# Editing a minibinder against PqqD

The target is the pyrroloquinoline quinone biosynthesis peptide chaperone PqqD from Actinomycetes.

Target sequence: MDITDPTARPRLAPHVRMVFNAARGEHALLSPETVWVINATGAAIVELCDSQRTIAEIGAELRGRYDQVADGDVQRFVADLVTKHGMEVDHG

Starting binder sequence: SITLPFRSEADALGALREAEKYMPLSPKNRRRVVEALKEAYRKLKDFGVEFAVVSRDDKYVYVEFVDENGNLLGQISLSKRNGNLKINFLPLAQ

A model of the two together, with the target as the first chain:
């Protein structure tokens, strides 16, 4: 798997969904096995992980909307979650 | 999905009976599930748990715990393949 490929199209892994944890005021990814707490940037990335946008396109859209998203933030977030089995990528 | 009251430890039995509609449980696994549901009440009562929502998909049966506004507080999942049980309580997540 090439997790550094900006043309890959990420999606949440099967049975993983984003939820809002009202008790802590944070988003999380919830699977049947575990939960991963994510920050606001991570939540914004996940909202764009629709199997159609590439990592590059997600990054560009976020930088157009939020000044504080650095190049490579999306790649690192996706790579981390692919390693943890929270995300999968399709290569096009 | 089916929404059930979840306002006491005794309500664990209603959630168990609903989950059993979607998968058979051995006596050992039934005891494990009942104890997990009771523990969910004990852990989540101070966070305002009011309902258990029972659902399923192709691989799992879920019992999800919510407050009066529908905010998710936790989840128990039961694997249909082998009966393995996992528990996540969101207010306690790190």
């Amino acid at each position: 798997m090439d997790i550094t490929d900006p043309t890959a199209r990420p999606r949440l892994a099967p049975h993983v969904r984003m939820v809002f944890n009202a008790a802590r005021g944070e988003h999380a990814l919830l699977s049947p096995e575990t939960v991963w707490v994510i920050n606001a940037t991570g939540a914004a990335i996940v909202e764009l992980c629709d199997s159609q946008r590439t990592i590059a396109e997600i990054g560009a859209e976020l930088r157009g909307r939020y000044d504080q998203v650095a190049d490579g933030d999306v790649q690192r977030f996706v790579a981390d979650l692919v390693t943890k089995h929270g995300m999968e990528v399709d290569h096009g | 999905s089916i929404t059930l009251p979840f306002r006491s430890e005794a309500d664990a039995l209603g959630a168990l009976r609903e989950a059993e509609k979607y998968m058979p449980l051995s006596p050992k696994n039934r005891r494990r599930v009942v104890e997990a549901l009771k523990e969910a009440y004990r852990k989540l009562k101070d966070f305002g748990v009011e309902f258990a929502v029972v659902s399923r998909d192709d691989k799992y049966v879920y019992v999800e715990f919510v407050d009066e506004n529908g905010n998710l507080l936790g989840q128990i999942s039961l694997s249909k393949r082998n009966g393995n049980l996992k528990i996540n309580f969101l207010p306690l997540a790190q």

All structures and binding effects described here are computed predictions, not measurements.

## Strand 5 and the loop beside target H15

Trial 1 edits the starting binder, the first reference, with N to D at position 88. N88, on strand 5, rests against target T34 and V35. Under this edit, predicted affinity moves sharply downward. No reliable bound arrangement emerges, so there are no new contacts to read. Aspartate is about the size of asparagine, which suggests that the trouble is the added charge or the lost hydrogen-bond donor. N88 stays.

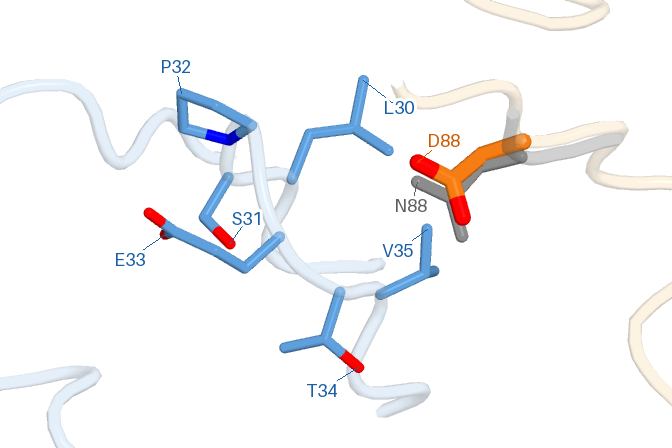
N to D at position 88, with the old side chain in gray, the new one in orange, and target L30, S31, P32, E33, T34 and V35 in blue. The close-ups each come from a single predicted structure, whose polar contacts are dashed; the discussion ignores those that don't recur across predictions.

Trial 2 logs D to Q at position 58, a loop residue that only grazes target H15. Predicted affinity for the target: maintained. Q58 makes no lasting contact with the target, so this position seems to contribute little with either side chain. The reference keeps D58.

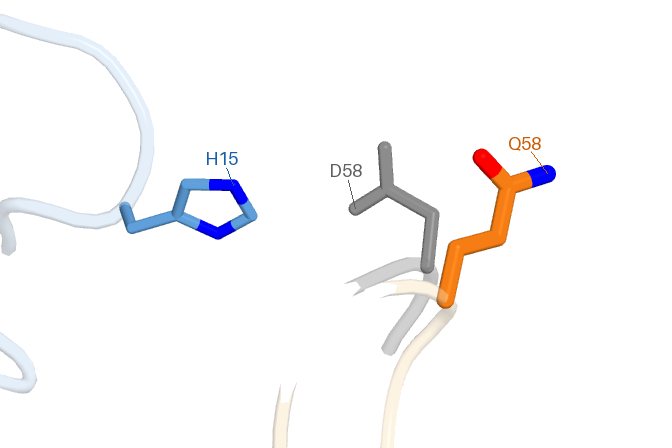
D to Q at position 58, with target H15.

Trial 3 is N to R at position 84, on strand 5, where the asparagine has no consistent contact with the target. After this edit, the binder is predicted to hold on more tightly than the reference does. R84 just reaches target E33, and binder Y60 gains packing against target H15. A long, positive side chain plausibly suits the nearby glutamate, although the direct contact is light. This design becomes the reference.

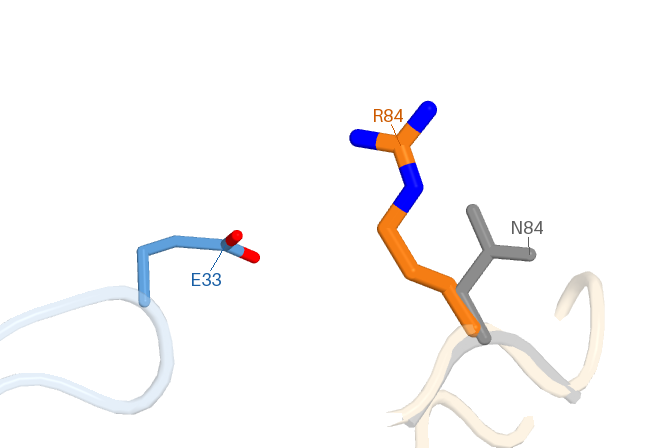
N to R at position 84, with target E33.

## The C-terminal loop and strand 3

Trial 4 is P to A at position 91, in the C-terminal loop, where the proline lies against target A23. Carrying this edit, the binder is expected to bind far worse than the reference. A91 only brushes target N21 and A23. Binder N88 loses its packing on target T34, and binder Y60 trades target H15 for a hydrogen bond to target E33. Proline restricts the backbone, so removing it may loosen the loop and shift the binder. P91 stays.

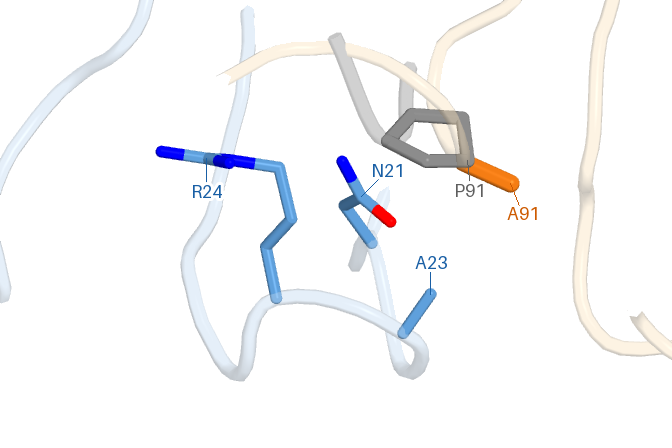
P to A at position 91, with target N21, A23 and R24.

Trial 5 is Y to S at position 62, on strand 3, where the tyrosine sits against target P32. In terms of predicted binding, the edit is a large step backward from the reference. S62 has no steady partner on the target. Binder Y60, N71 and K86 lose their packing on target H15, A22 and E33, respectively, though Y60 gains a hydrogen bond to that glutamate. Aromatic rings pack well against proline, and serine is probably too small to substitute. Y62 stays.

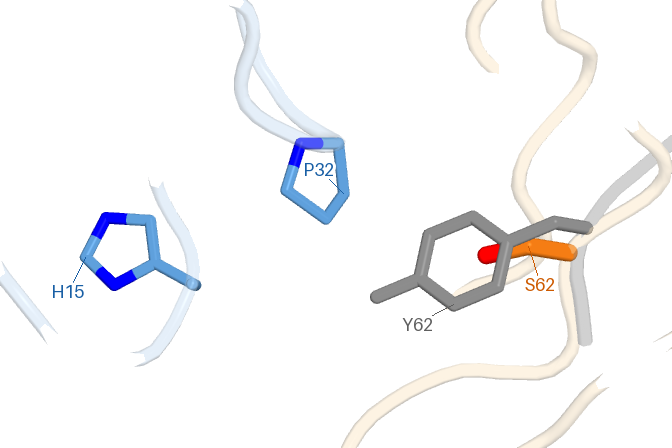
Y to S at position 62, with target H15 and P32.

Trial 6 is Y to E at position 60, a strand 3 residue that contacts target H15 and P32. What this edit does to modelled binding is weaken it greatly. The variant cannot be placed on the target with confidence. Losing a flat surface against the histidine and proline rings is a likely cost, and a negative charge near target E33 may add to it. The edit is dropped.

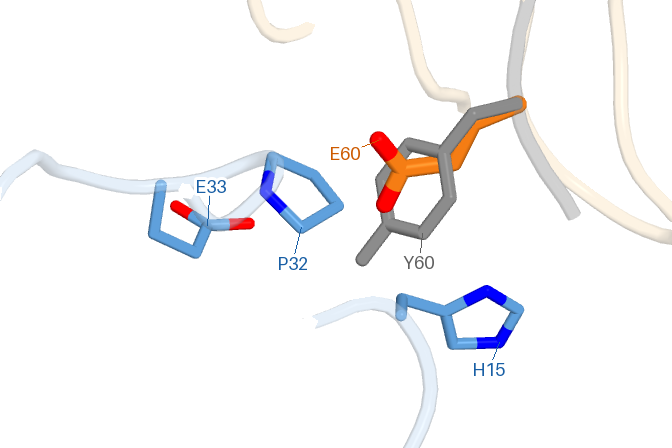
Y to E at position 60, with the variant laid onto the earlier design's pose beside target H15, P32 and E33.

Trial 7 is Y to R at position 60, replacing the same ring against target H15 and P32 with a positive side chain. Under this edit, computed affinity falls far below that of the reference. The bound arrangement is again uncertain. Since both charges fare badly, the missing ring is a better explanation than charge repulsion alone. Y60 stays.

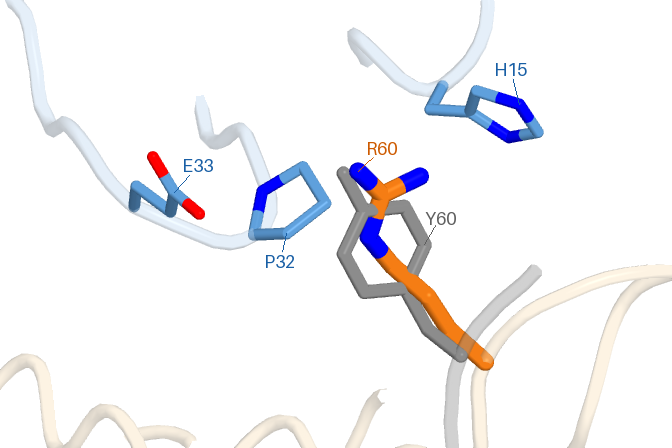
Y to R at position 60, with target H15, P32 and E33.

Trial 8 logs A to P at position 93, a loop residue with a backbone hydrogen bond to target R24. Predicted affinity for the target: improved. P93 now rests on target A23, which binder P91 leaves, and binder L90 gives up its backbone hydrogen bond to target N21. Farther away, binder Q75 and N88 gain hydrogen bonds to the backbone of target S31, and binder K59 meets target H15. A stiffer tail may help seat the strands more favorably. This design becomes the reference.

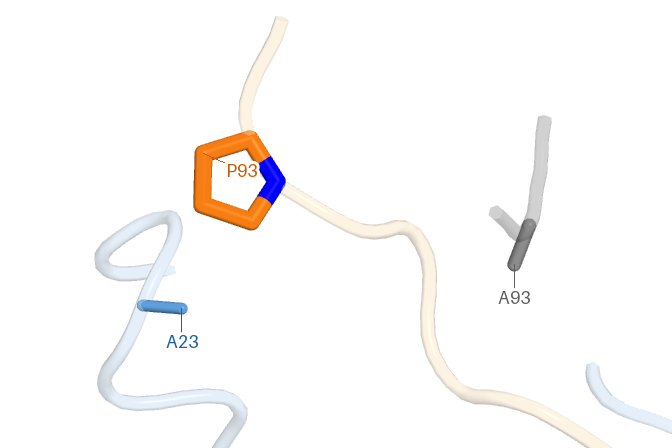
A to P at position 93, with the old binder laid onto the new pose beside target A23.

Trial 9 applies P to A at position 91 to the new reference, where P91 has a backbone hydrogen bond to target N21 and lies against target R24 and V37. After this edit, the binder is predicted to hold on much more loosely than the reference does. A91 only skims target N21, A23 and R24, and the bond to N21 reverts to binder L90. Binder K59 leaves target H15, binder Q75 loses its bond to target S31, and binder R84 loses a salt bridge with target E33. The proline at 93 apparently cannot stand in for the one at 91, which stays.

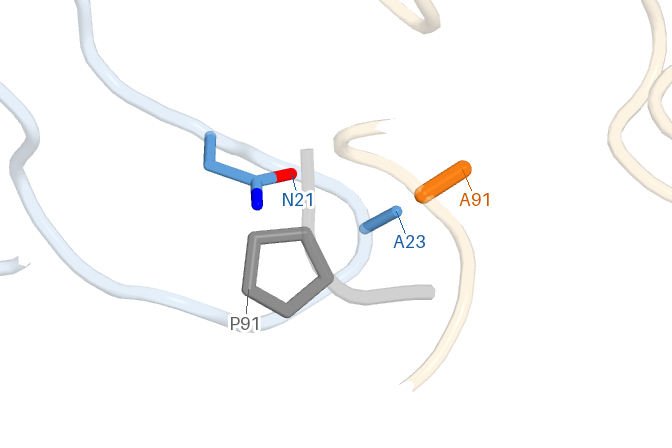
P to A at position 91, with the old binder laid onto the new pose beside target N21 and A23.

Trial 10 combines K to E at position 59 with N to T at position 82. K59, on strand 3, touches target H15, while N82, in a loop, has no regular target contact. Carrying both edits, the binder is predicted to bind better than the reference. E59 still touches the histidine, T82 remains without a partner, and binder R84 gains packing against target E33. Glutamate may suit a histidine neighbor better than lysine does, but neither edit is tested alone, so the gain belongs to the pair. Both enter the reference.

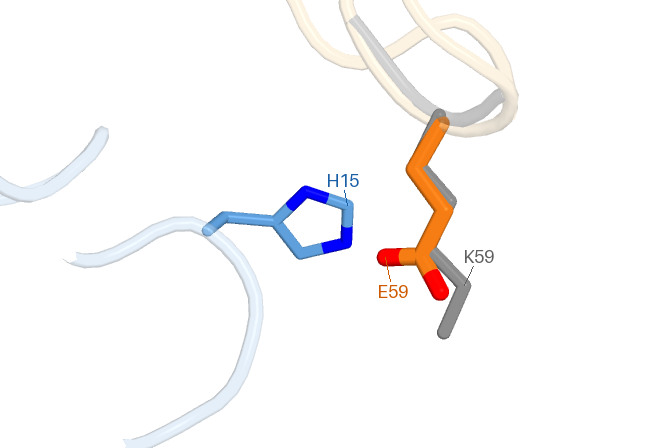
K to E at position 59, with target H15.

Trial 11 is Y to A at position 60, where the tyrosine still lies against target H15 and P32. In terms of predicted binding, this is a long step backward from the reference. A60 keeps neither contact. Binder D58 gains a hydrogen bond to target H15, and binder Y62 regains contact with target P32, which has lapsed in the reference. However, binder R84 loses packing on target E33, and binder N88 loses a bond to the backbone of target T34. Alanine adds no charge, which strengthens the inference that the tyrosine itself matters. Y60 stays.

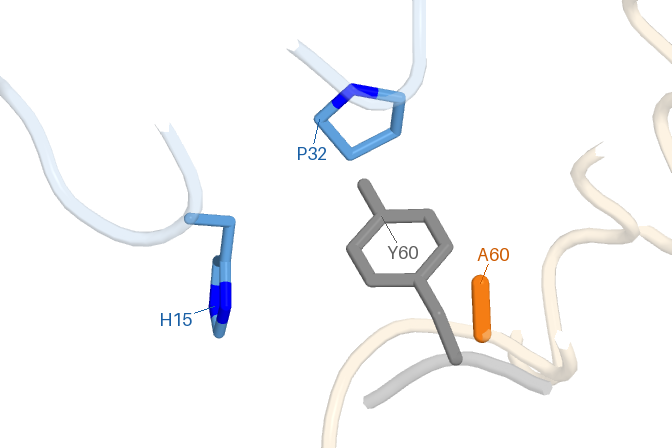
Y to A at position 60, with target H15 and P32.

## The binder's strands and the loops facing target V19 to R24

Trial 12 is N to F at position 88. In the reference, N88 hydrogen-bonds to the backbone of target S31, P32 and T34 and packs against target T34 and V35. The predicted effect on binding is to weaken it severely. F88 touches target L30, E33, T34 and V35, but its ring cannot make those hydrogen bonds. Binder Y62 picks up target P32, while binder R84 loses packing on target E33. Hydrophobic bulk seems a poor exchange for an amide matched to the target's backbone. N88 stays.

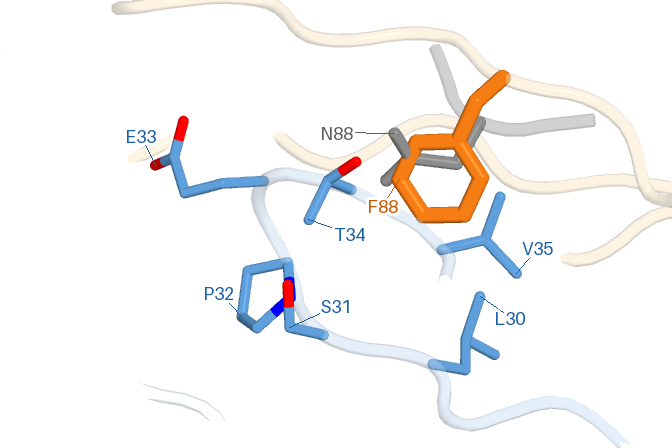
N to F at position 88, with target L30, S31, P32, E33, T34 and V35.

Trial 13 applies P to A at position 91 to the reference that now includes E59 and T82. P91 still bonds through the backbone to target N21 and contacts target R24 and V37. Under this edit, predicted affinity moves downward. A91 makes only glancing contact with target N21, A23 and R24. Binder L90 takes over the bond to N21, and binder Y62 meets target P32. Binder N88 loses its bonds to target P32 and T34, and binder R84 its packing on target E33. The proline again appears to support contacts well beyond its own, and it stays.

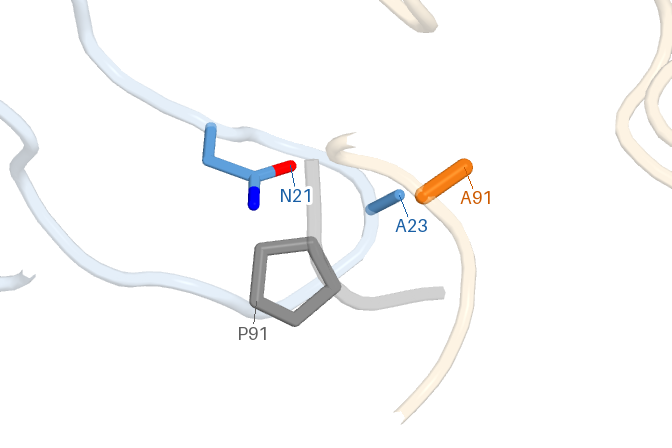
P to A at position 91, with the old binder laid onto the new pose beside target N21 and A23.

Trial 14 logs L to S at position 90, a loop residue nestled against target V19, N21 and V35. Predicted affinity for the target: much worsened. No dependable complex is available to inspect. Leucine offers a nonpolar surface to the target's valines, and small, polar serine would probably leave that patch uncovered. L90 stays.

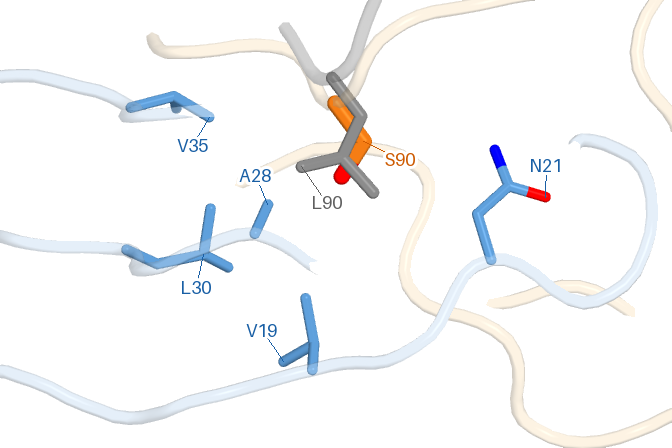
L to S at position 90, with target V19, N21, A28, L30 and V35.

Trial 15 is N to K at position 71, a loop residue that touches target A22. After this edit, the binder is expected to hold on more loosely than the reference does. K71 touches the same alanine and nothing else shifts, so the contacts do not explain the loss. N71 stays.

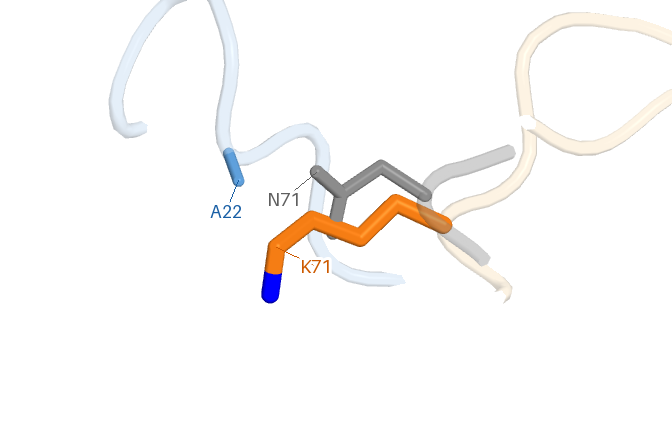
N to K at position 71, with target A22.

Trial 16 combines Q to F at position 75 with N to F at position 88. Q75, on strand 4, lies against target L30 and hydrogen-bonds to the backbone of target S31. N88 bonds to the backbone of target S31, P32 and T34 and rests on target T34 and V35. Carrying both edits, the binder is modelled to bind far worse than the reference.

F75 contacts target L30 and V35, and F88 contacts target P32 through V35, but the hydrogen bonds of both amides are gone. Binder L90 loses target V19 and V35, and binder R84 loses packing on target E33. Binder Y60 gains a bond to that glutamate, and binder Y62 meets target P32. The new rings may crowd out the leucine. Because F88 alone is already very costly, the effect of F75 is unresolved. Neither edit is kept.

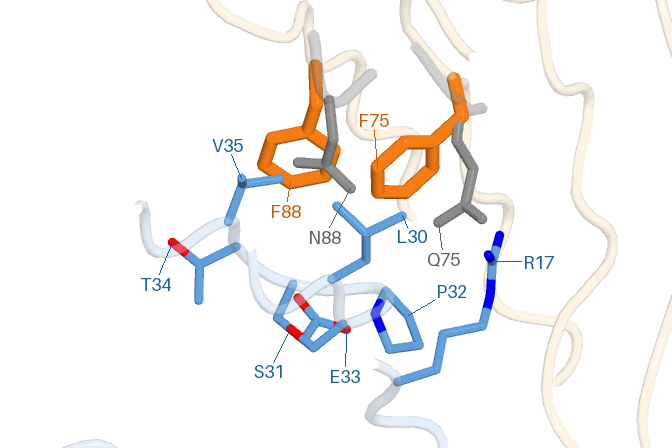
N to F at position 88 and Q to F at position 75, with target R17, L30, S31, P32, E33, T34 and V35.

Trial 17 is L to V at position 4, on strand 1, where the leucine has no persistent target contact. In terms of predicted binding, the edit is neither a gain nor a loss relative to the reference. V4 does not engage the target either, and a conservative change away from the interface probably disturbs little. The reference keeps L4.

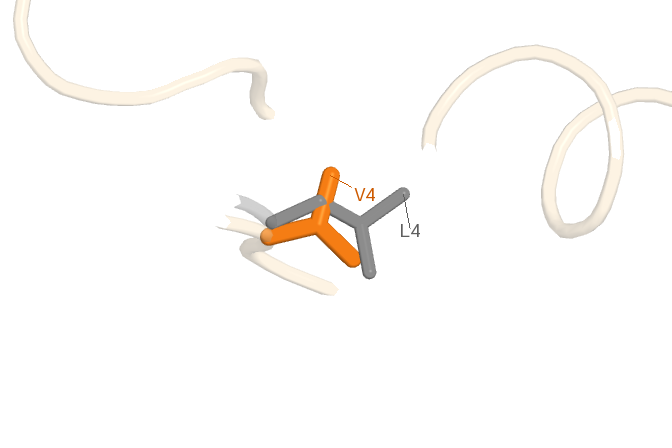
L to V at position 4, with no target residue close enough to be drawn.

## The whole interface

The best design is the one from trial 10, which is predicted to bind far better than the start. It carries N to R at position 84, A to P at position 93, K to E at position 59 and N to T at position 82.

Final binder sequence: SITLPFRSEADALGALREAEKYMPLSPKNRRRVVEALKEAYRKLKDFGVEFAVVSRDDEYVYVEFVDENGNLLGQISLSKRTGRLKINFLPLPQ

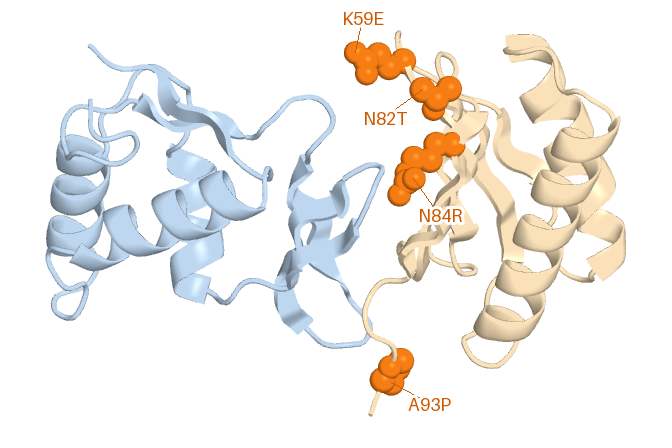
The final complex, with the target in pale blue, the binder in pale orange and the side chains that differ from the start as orange spheres.

The predictions favor a binder that meets the target's backbone from S31 to T34 with neutral amides, as N88 and Q75 do. They favor a tyrosine at binder position 60 against target H15 and P32, and a nonpolar side chain such as L90 against target V19 and V35. Binder Y62 is preferred to serine, although its contact with target P32 does not persist in the final design.

Around these contacts, the predictions favor arginine at binder position 84 beside target E33, and prolines at 91 and 93 along target N21, A23 and R24. Binder E59 and T82 are supported only as a pair. Binder D57, E64, L72 and S77 keep their contacts with target H15, R17, V19 and P32, respectively, but are untested.

The changes to avoid, according to the predictions, are aspartate or phenylalanine at binder position 88, a charged or very small residue at 60, serine at 62 or 90, alanine at 91 and, less severely, lysine at 71.